# Editing a nanobody against a bacterial antibiotic biosynthesis monooxygenase

Target, antibiotic biosynthesis monooxygenase: MFVIAGTIAVDPSKRAQAVEPAAEMMRETRKEPGNLDYAFSLDMGEPGTIRVFEQWESQEALDLHFASPHMARFRETLGELGITGMNMQRYEIESVGPLF

Starting nanobody, numbered sequentially: QVQLQESGGGLVQAGGSLRLSCAASGSTSSISLMGWYRQAPGKEREFVAGITSRGGAGYADSVKGRFTISRDNDTVYLQMNSLKPEDTAVYYCAADTDPSASYFLGPDYWGQGTQVTVSS

In silico complex, binder last:
């Protein structure tokens, strides 16, 4: 089990155009076996930043996600919107449980 | 740099089969994902199939069950069975070399394309 988290940099004036494509990507990805969580969120303090959070059971699940048709559609849509960068990192998860 | 060369396109009757090949050359050890896209006249390019370096494969709904993507080192194949006139398009090979930096930015490299024509 691991987490992928990071940011996508977009032109703030084009941020609204990303909302429905991101929602479709979240709906399709959440149907994938081995996806435990998948979220795009607007950063309340940085208008050009979209926060990404993903949780996966295995590398095999992530591989199928990379090769999926909804990933390909989302990448093409974001390319048309002209996103300016991203920073994505992998976190190996030792344990998950209640906060206390 | 990565270079991609497609081959195996041609004219085939409906119901027939073709096998496309894509040979990658150059800095190929960094390729993490390869795939096939197609573009019919007057239409936008669309995803067909993709395969990761670990062998995870995905397909567009329109070709699932008829097409099979496979990989042998730096060569990727697309076996196309039960072909239909709607499959007529230029087929492009594509590759990604660094998904961490370009996770949502689309393929880094493209081939020149190979024509597939399916007649009735």
């Amino acid at each position: 089990m691991f987490v992928i988290a990071g940011t996508i940099a977009v032109d703030p004036s084009k941020r609204a155009q990303a909302v429905e494509p991101a929602a479709e990507m979240m709906r399709e990805t959440r149907k994938e076996p081995g996806n435990l969580d998948y979220a795009f969120s607007l950063d309340m303090g940085e208008p050009g930043t979209i926060r990404v959070f993903e949780q996966w059971e295995s590398q095999e699940a992530l591989d199928l996600h990379f090769a999926s048709p909804h990933m390909a559609r989302f990448r093409e849509t974001l390319g048309e919107l002209g996103i300016t960068g991203m920073n994505m990192q992998r976190y190996e998860i030792e344990s998950v449980g209640p906060l206390f | 740099q990565v270079q991609l060369q497609e081959s195996g396109g041609g004219l085939v009757q409906a119901g027939g089969s073709l096998r496309l090949s894509c040979a990658a050359s150059g800095s190929t050890s960094s390729i993490s994902l390869m795939g096939w896209y197609r573009q019919a006249p007057g239409k936008e390019r669309e995803f067909v199939a993709g395969i990761t370096s670990r062998g995870g494969a995905g397909y567009a709904d329109s070709v699932k069950g008829r097409f099979t993507i496979s990989r042998d080192n730096d060569t990727v194949y697309l076996q196309m069975n039960s072909l239909k006139p709607e499959d007529t398009a230029v087929y492009y090979c594509a590759a990604d070399t660094d998904p961490s930096a370009s996770y949502f930015l689309g393929p880094d490299y493209w081939g020149q394309g190979t024509q597939v024509t399916v007649s009735s």

All structures and binding effects here are model predictions, and experiments might show otherwise.

## CDR3 and the target's hydrophobic strands

The first variant combined Y59W, S102L and Y103G. Binder Y103 had hydrogen-bonded to target E54 and packed against F66, M71 and M88, while binder Y59 and S102 only grazed the target. Predicted affinity was far lower than for the starting design, which remained the baseline. No reliable pose emerged. Losing the tyrosine ring may have left a cavity, though the other edits could share the blame.

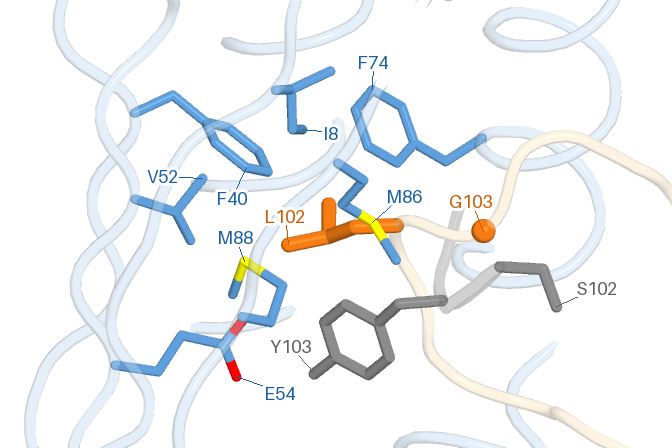
Y103G and S102L near target E54, M86 and M88, with old side chains gray, new ones orange and target residues blue. Here and below, any dashes link polar atoms that lie close in one sampled model; only those that persist from model to model count as bonds in the text.

Next came Y59F and L105P. Binder Y59 had brushed target P69, and binder L105 had rested on target I83 and M86. This variant ranked worse. The proline lay against target L78 and G79 instead, and despite new contacts elsewhere, binder F104 lost target I8, F40 and M71. Proline probably reshaped the loop and unseated its aromatic neighbor.

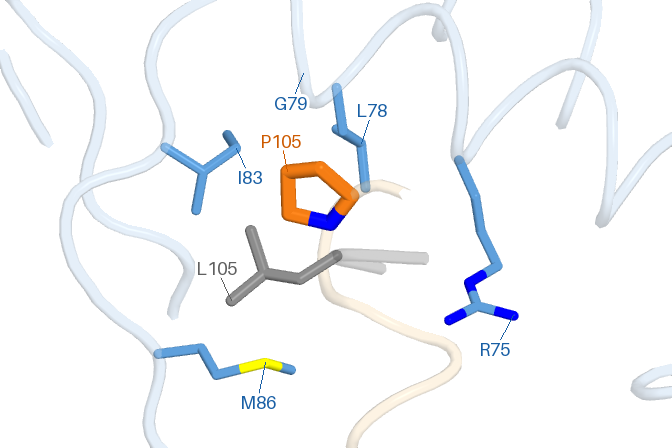
L105P among target L78, G79, I83 and M86.

G58L was paired with F104W. Binder G58 had lain just within reach of target A67, whereas F104 had filled a hydrophobic pocket of target I8, F40, V52, M71, F74, L78 and M86. The pair was predicted to destabilize the complex greatly. Without a dependable pose, crowding at either position was only a plausible explanation.

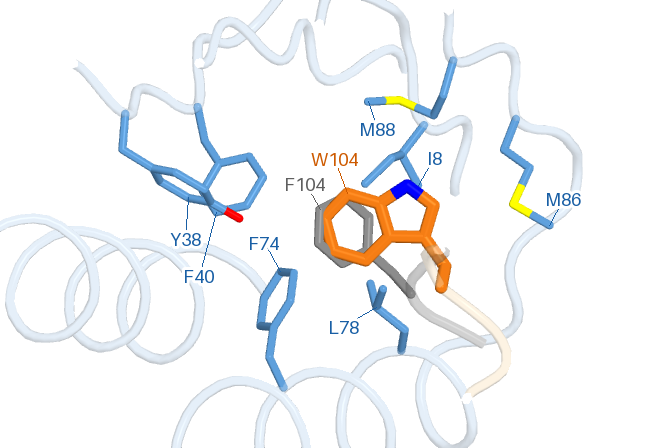
F104W with target I8, F40, F74, L78 and M86.

Y59R, S102A and Y103R revisited the lightly engaged binder Y59 and S102, along with the tyrosine bonded to target E54. The variant ranked far worse. Binder A102 reached target F66, but R103 merely skimmed target R75, and binder F104 lost target F40. A charged side chain likely suited this largely nonpolar site poorly.

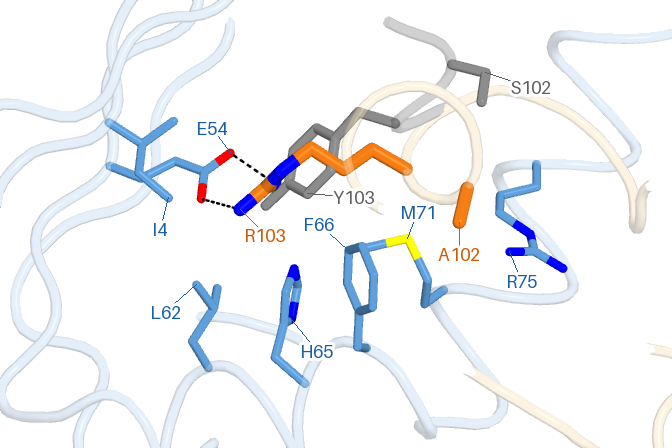
Y103R and S102A near target E54, F66, M71 and R75.

F104Y and G106T altered the binder's pocket-filling ring and a glycine at the fringe of target R75. Predicted affinity fell sharply. Binder Y104 kept the ring's packing and added hydrogen bonds to target Y38 and E54, while T106 stayed peripheral. The contacts did not explain the drop, although burying a hydroxyl can cost more in lost hydration than its bonds repay.

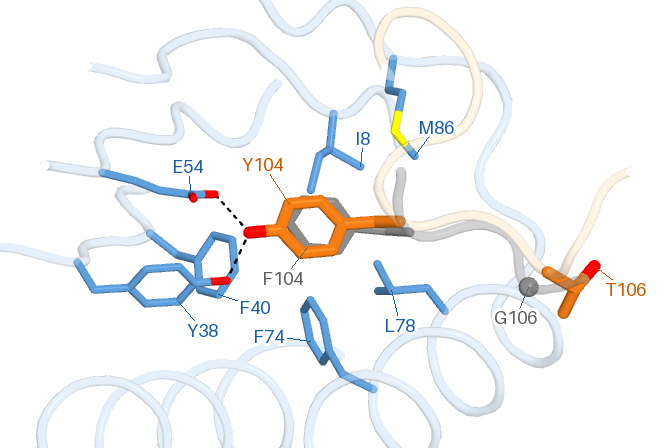
F104Y and G106T with target Y38, F40, E54 and F74.

Y103P, L105G and G106P replaced the binder's partner for target E54, its leucine on target I83 and M86, and the glycine near target R75. Together they ranked worse. Binder P103 packed against target F66, M86 and M88, but the E54 bond was gone, and P106 added little. Binder G105 offered only a backbone hydrogen bond to target R75, so the missing leucine was a plausible cost.

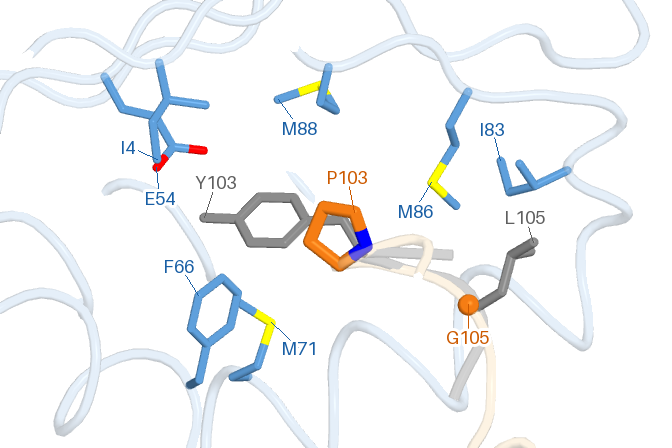
Y103P and L105G near target E54, F66, I83, M86 and M88.

## The CDR loops along the target's helices

G58K and D96V changed the binder glycine near target A67 and the aspartate that formed a salt bridge with target R75. The complex was predicted to be much less stable, and no credible pose was found. Position 58 may have had little room for a side chain, but the two edits could not be separated.

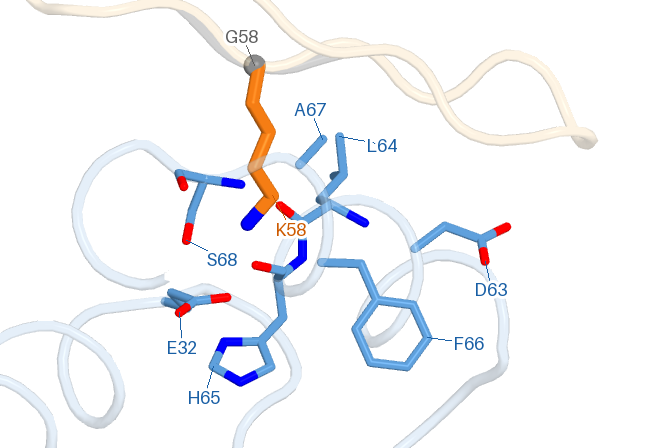
G58K, laid onto the earlier design's pose, near target L64, F66 and A67.

The starting design then received T52V and G106P. Binder T52 had packed against target D63, and G106 had scarcely reached target R75. Predicted affinity was higher, and this variant became the baseline. Binder V52 kept target D63 and added F66, while P106 settled against target R75 and G79. Swapping a hydroxyl for a methyl likely suited the aromatic neighbor, and proline may have steadied CDR3, this time with L105 intact.

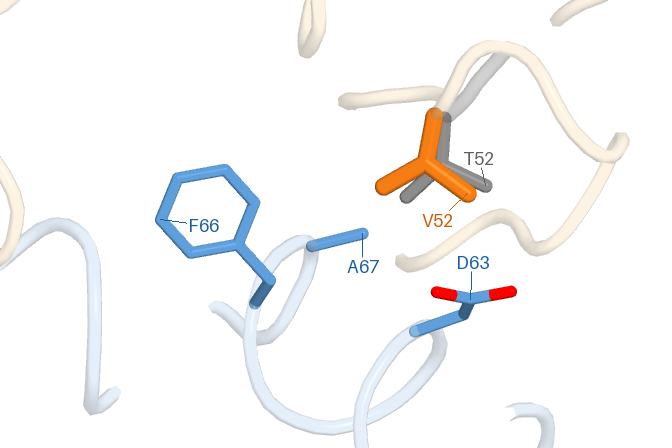
T52V beside target D63, F66 and A67.

S102G and P106N followed. Binder S102 had made only glancing contact with target R75 and M86, and P106 had rested on target R75 and G79. The variant ranked far worse than the new baseline and gave no trustworthy pose. Both edits allowed more backbone freedom, which may have loosened the loop.

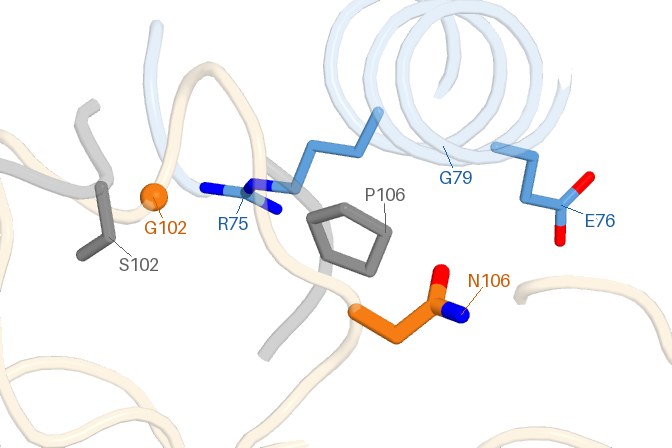
P106N and S102G near target R75, E76 and G79.

Another variant carried R54H, G56L and L105Q. Binder R54 had packed on target Q59 and formed a salt bridge with D63, binder G56 had bordered target L64 and A67, and binder L105 had covered target I83 and M86. Predicted affinity was lower. Binder L56 reached target E60 and L64, but H54 made no lasting contact, and Q105 kept only a backbone bond to target R75. The lost salt bridge and nonpolar packing probably outweighed the gain.

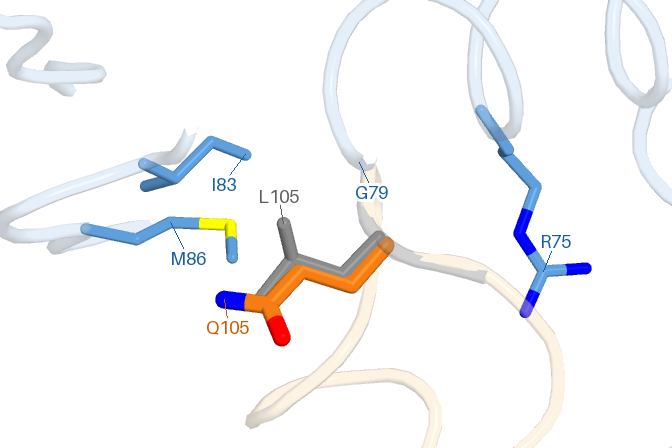
L105Q with target R75, G79, I83 and M86.

S32D and G56A changed two marginal binder residues, the serine near target F66 and the glycine near target L64 and A67. They were predicted to stabilize the complex, and both entered the baseline. Binder D32 remained marginal, but A56 packed against target D63 and L64, and binder S102 gained a backbone bond to target R75. A methyl group plausibly filled a small gap, though its effect was not isolated.

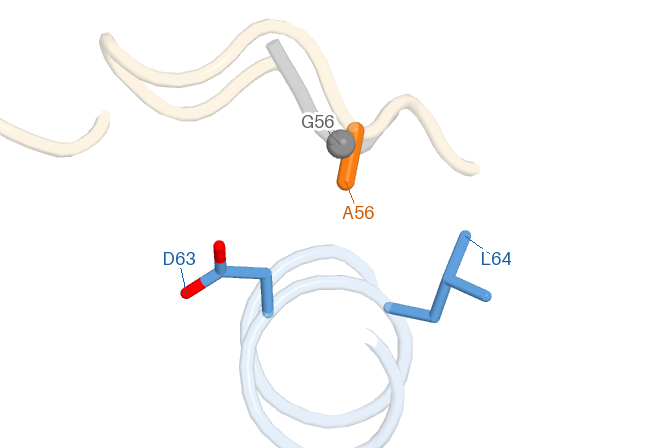
G56A against target D63 and L64.

L33I, A56Y and A57P came next. Binder L33 had contacted target F66 and A67, binder A56 had met target D63 and L64, and binder A57 had hardly engaged. Predicted affinity dropped steeply. Binder I33 lost target A67, Y56 traded target L64 for E60, and P57 stayed peripheral. Binder S102 and Y103 also lost their backbone bonds to target R75, suggesting that the edits had shifted the whole nanobody.

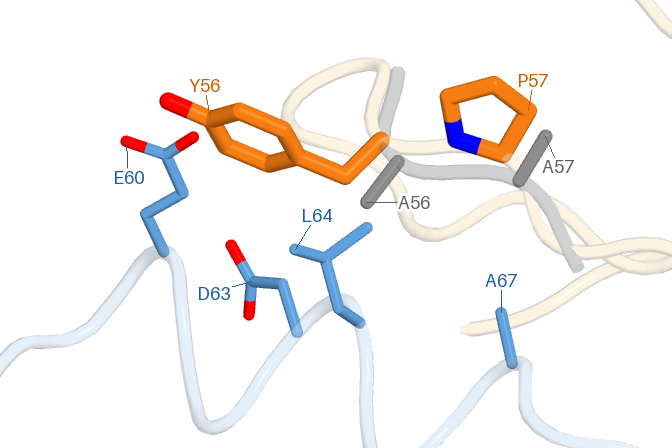
A56Y and A57P near target E60, D63, L64 and A67.

## CDR3 and CDR2 around target F66, R75 and M86

D96K, P99L and Y103P replaced the binder's salt bridge partner for target R75, a proline on target F66, and the tyrosine bonded to target E54. The variant ranked better and became the baseline. Binder L99 stayed on target F66, and P103 packed against target M86 and M88 while keeping a backbone bond to R75. Binder K96 made little contact, and L33 lost its packing, so the contacts did not explain the gain. Y103P had ranked worse alongside L105G and G106P, so its value probably depended on the surrounding loop.

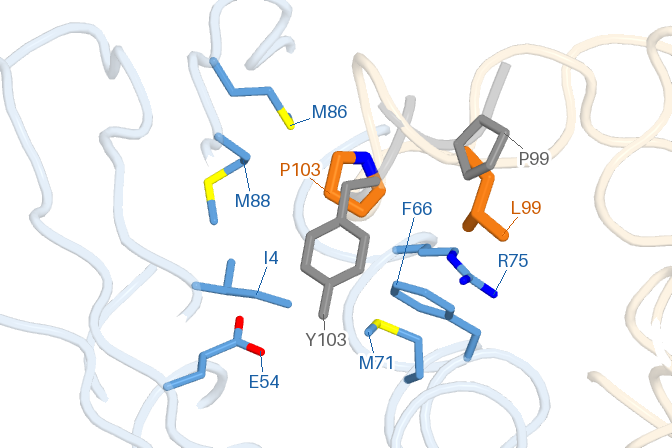
Y103P and P99L near target F66, R75, M86 and M88.

L99M and L105K changed the binder leucine on target F66 and the one now on target T84 and M86. Strong destabilization was predicted. Binder M99 still met target F66, but K105 only brushed the surface, and binder P106 lost target R75. Lysine likely fitted badly on a nonpolar patch beside a positive arginine.

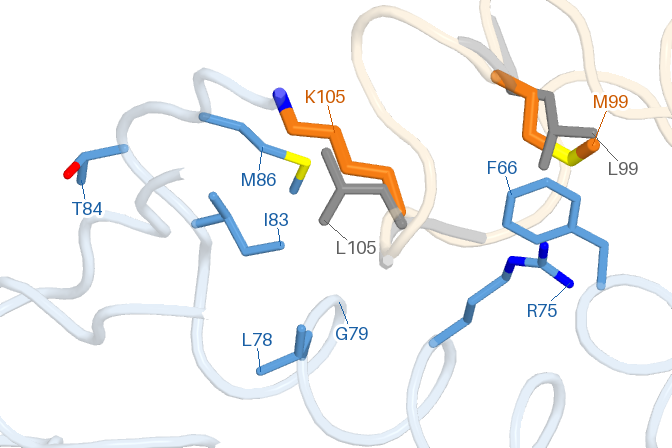
L105K and L99M with target F66, R75, T84 and M86.

V52K and P106Y put long or bulky side chains where binder V52 had met target D63 and binder P106 had met target R75 and G79. The result ranked far worse, with no convincing pose. Although lysine could in principle pair with target D63, either site may have been too tight.

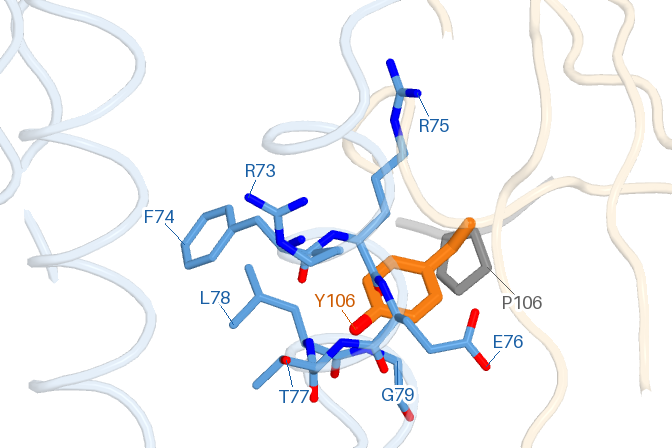
P106Y, laid onto the earlier design's pose, near target R75, E76 and G79.

S102N, P103G and L105I edited binder residues that all packed on target M86, with P103 also touching target M88 and L105 target T84. Predicted affinity was much lower. Binder G103 kept its backbone bond to target R75 but lost its packing, and N102 and I105 made only faint contact. Shape probably mattered as well as hydrophobicity, since even isoleucine did not reproduce leucine's fit here.

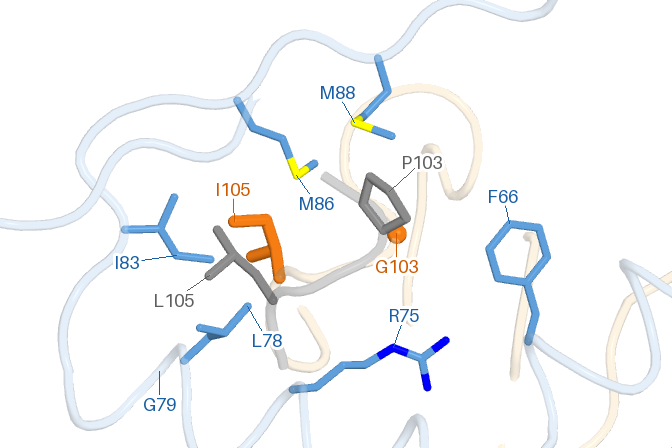
P103G and L105I near target R75, I83, M86 and M88.

## The interface as a whole

The best design carried S32D, T52V, G56A, D96K, P99L, Y103P and G106P. It ranked far better than the start, with a confidently predicted interface.

Final nanobody: QVQLQESGGGLVQAGGSLRLSCAASGSTSSIDLMGWYRQAPGKEREFVAGIVSRGAAGYADSVKGRFTISRDNDTVYLQMNSLKPEDTAVYYCAAKTDLSASPFLPPDYWGQGTQVTVSS

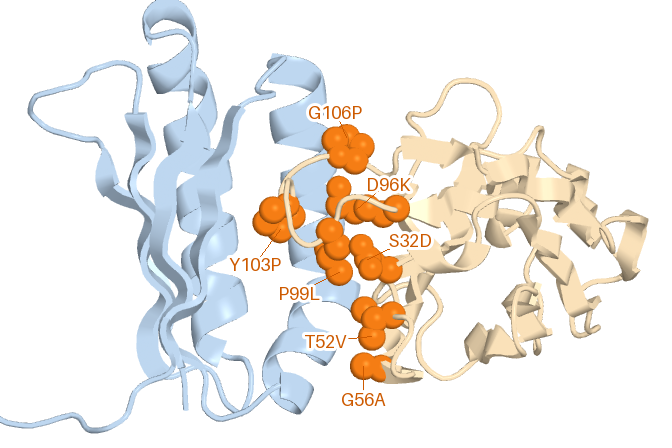
The final complex, with the target pale blue, the binder pale orange and side chains that differ from the start as orange spheres.

The predictions favored a hydrophobic CDR3, with binder F104 in the pocket around target I8, F40, F74 and L78, and binder L105 on target M86. Every variant that replaced either residue ranked worse, though always with other edits present. Around them, the preferred loop had leucine at 99 on target F66, proline at 103 on target M86 and M88, and proline at 106 against target R75 and G79. Neither the hydrogen bond to target E54 nor the salt bridge to target R75 was essential.

Along the target's helices, the predictions favored compact nonpolar side chains at binder positions 52 and 56, arginine at 54 paired with target D63, and the unedited framework F47 on target S68, P69 and A72. They disfavored variants with bulk at binder positions 56, 58 or 106, glycine or arginine at 103, a larger or more polar ring at 104, or a polar side chain at 105.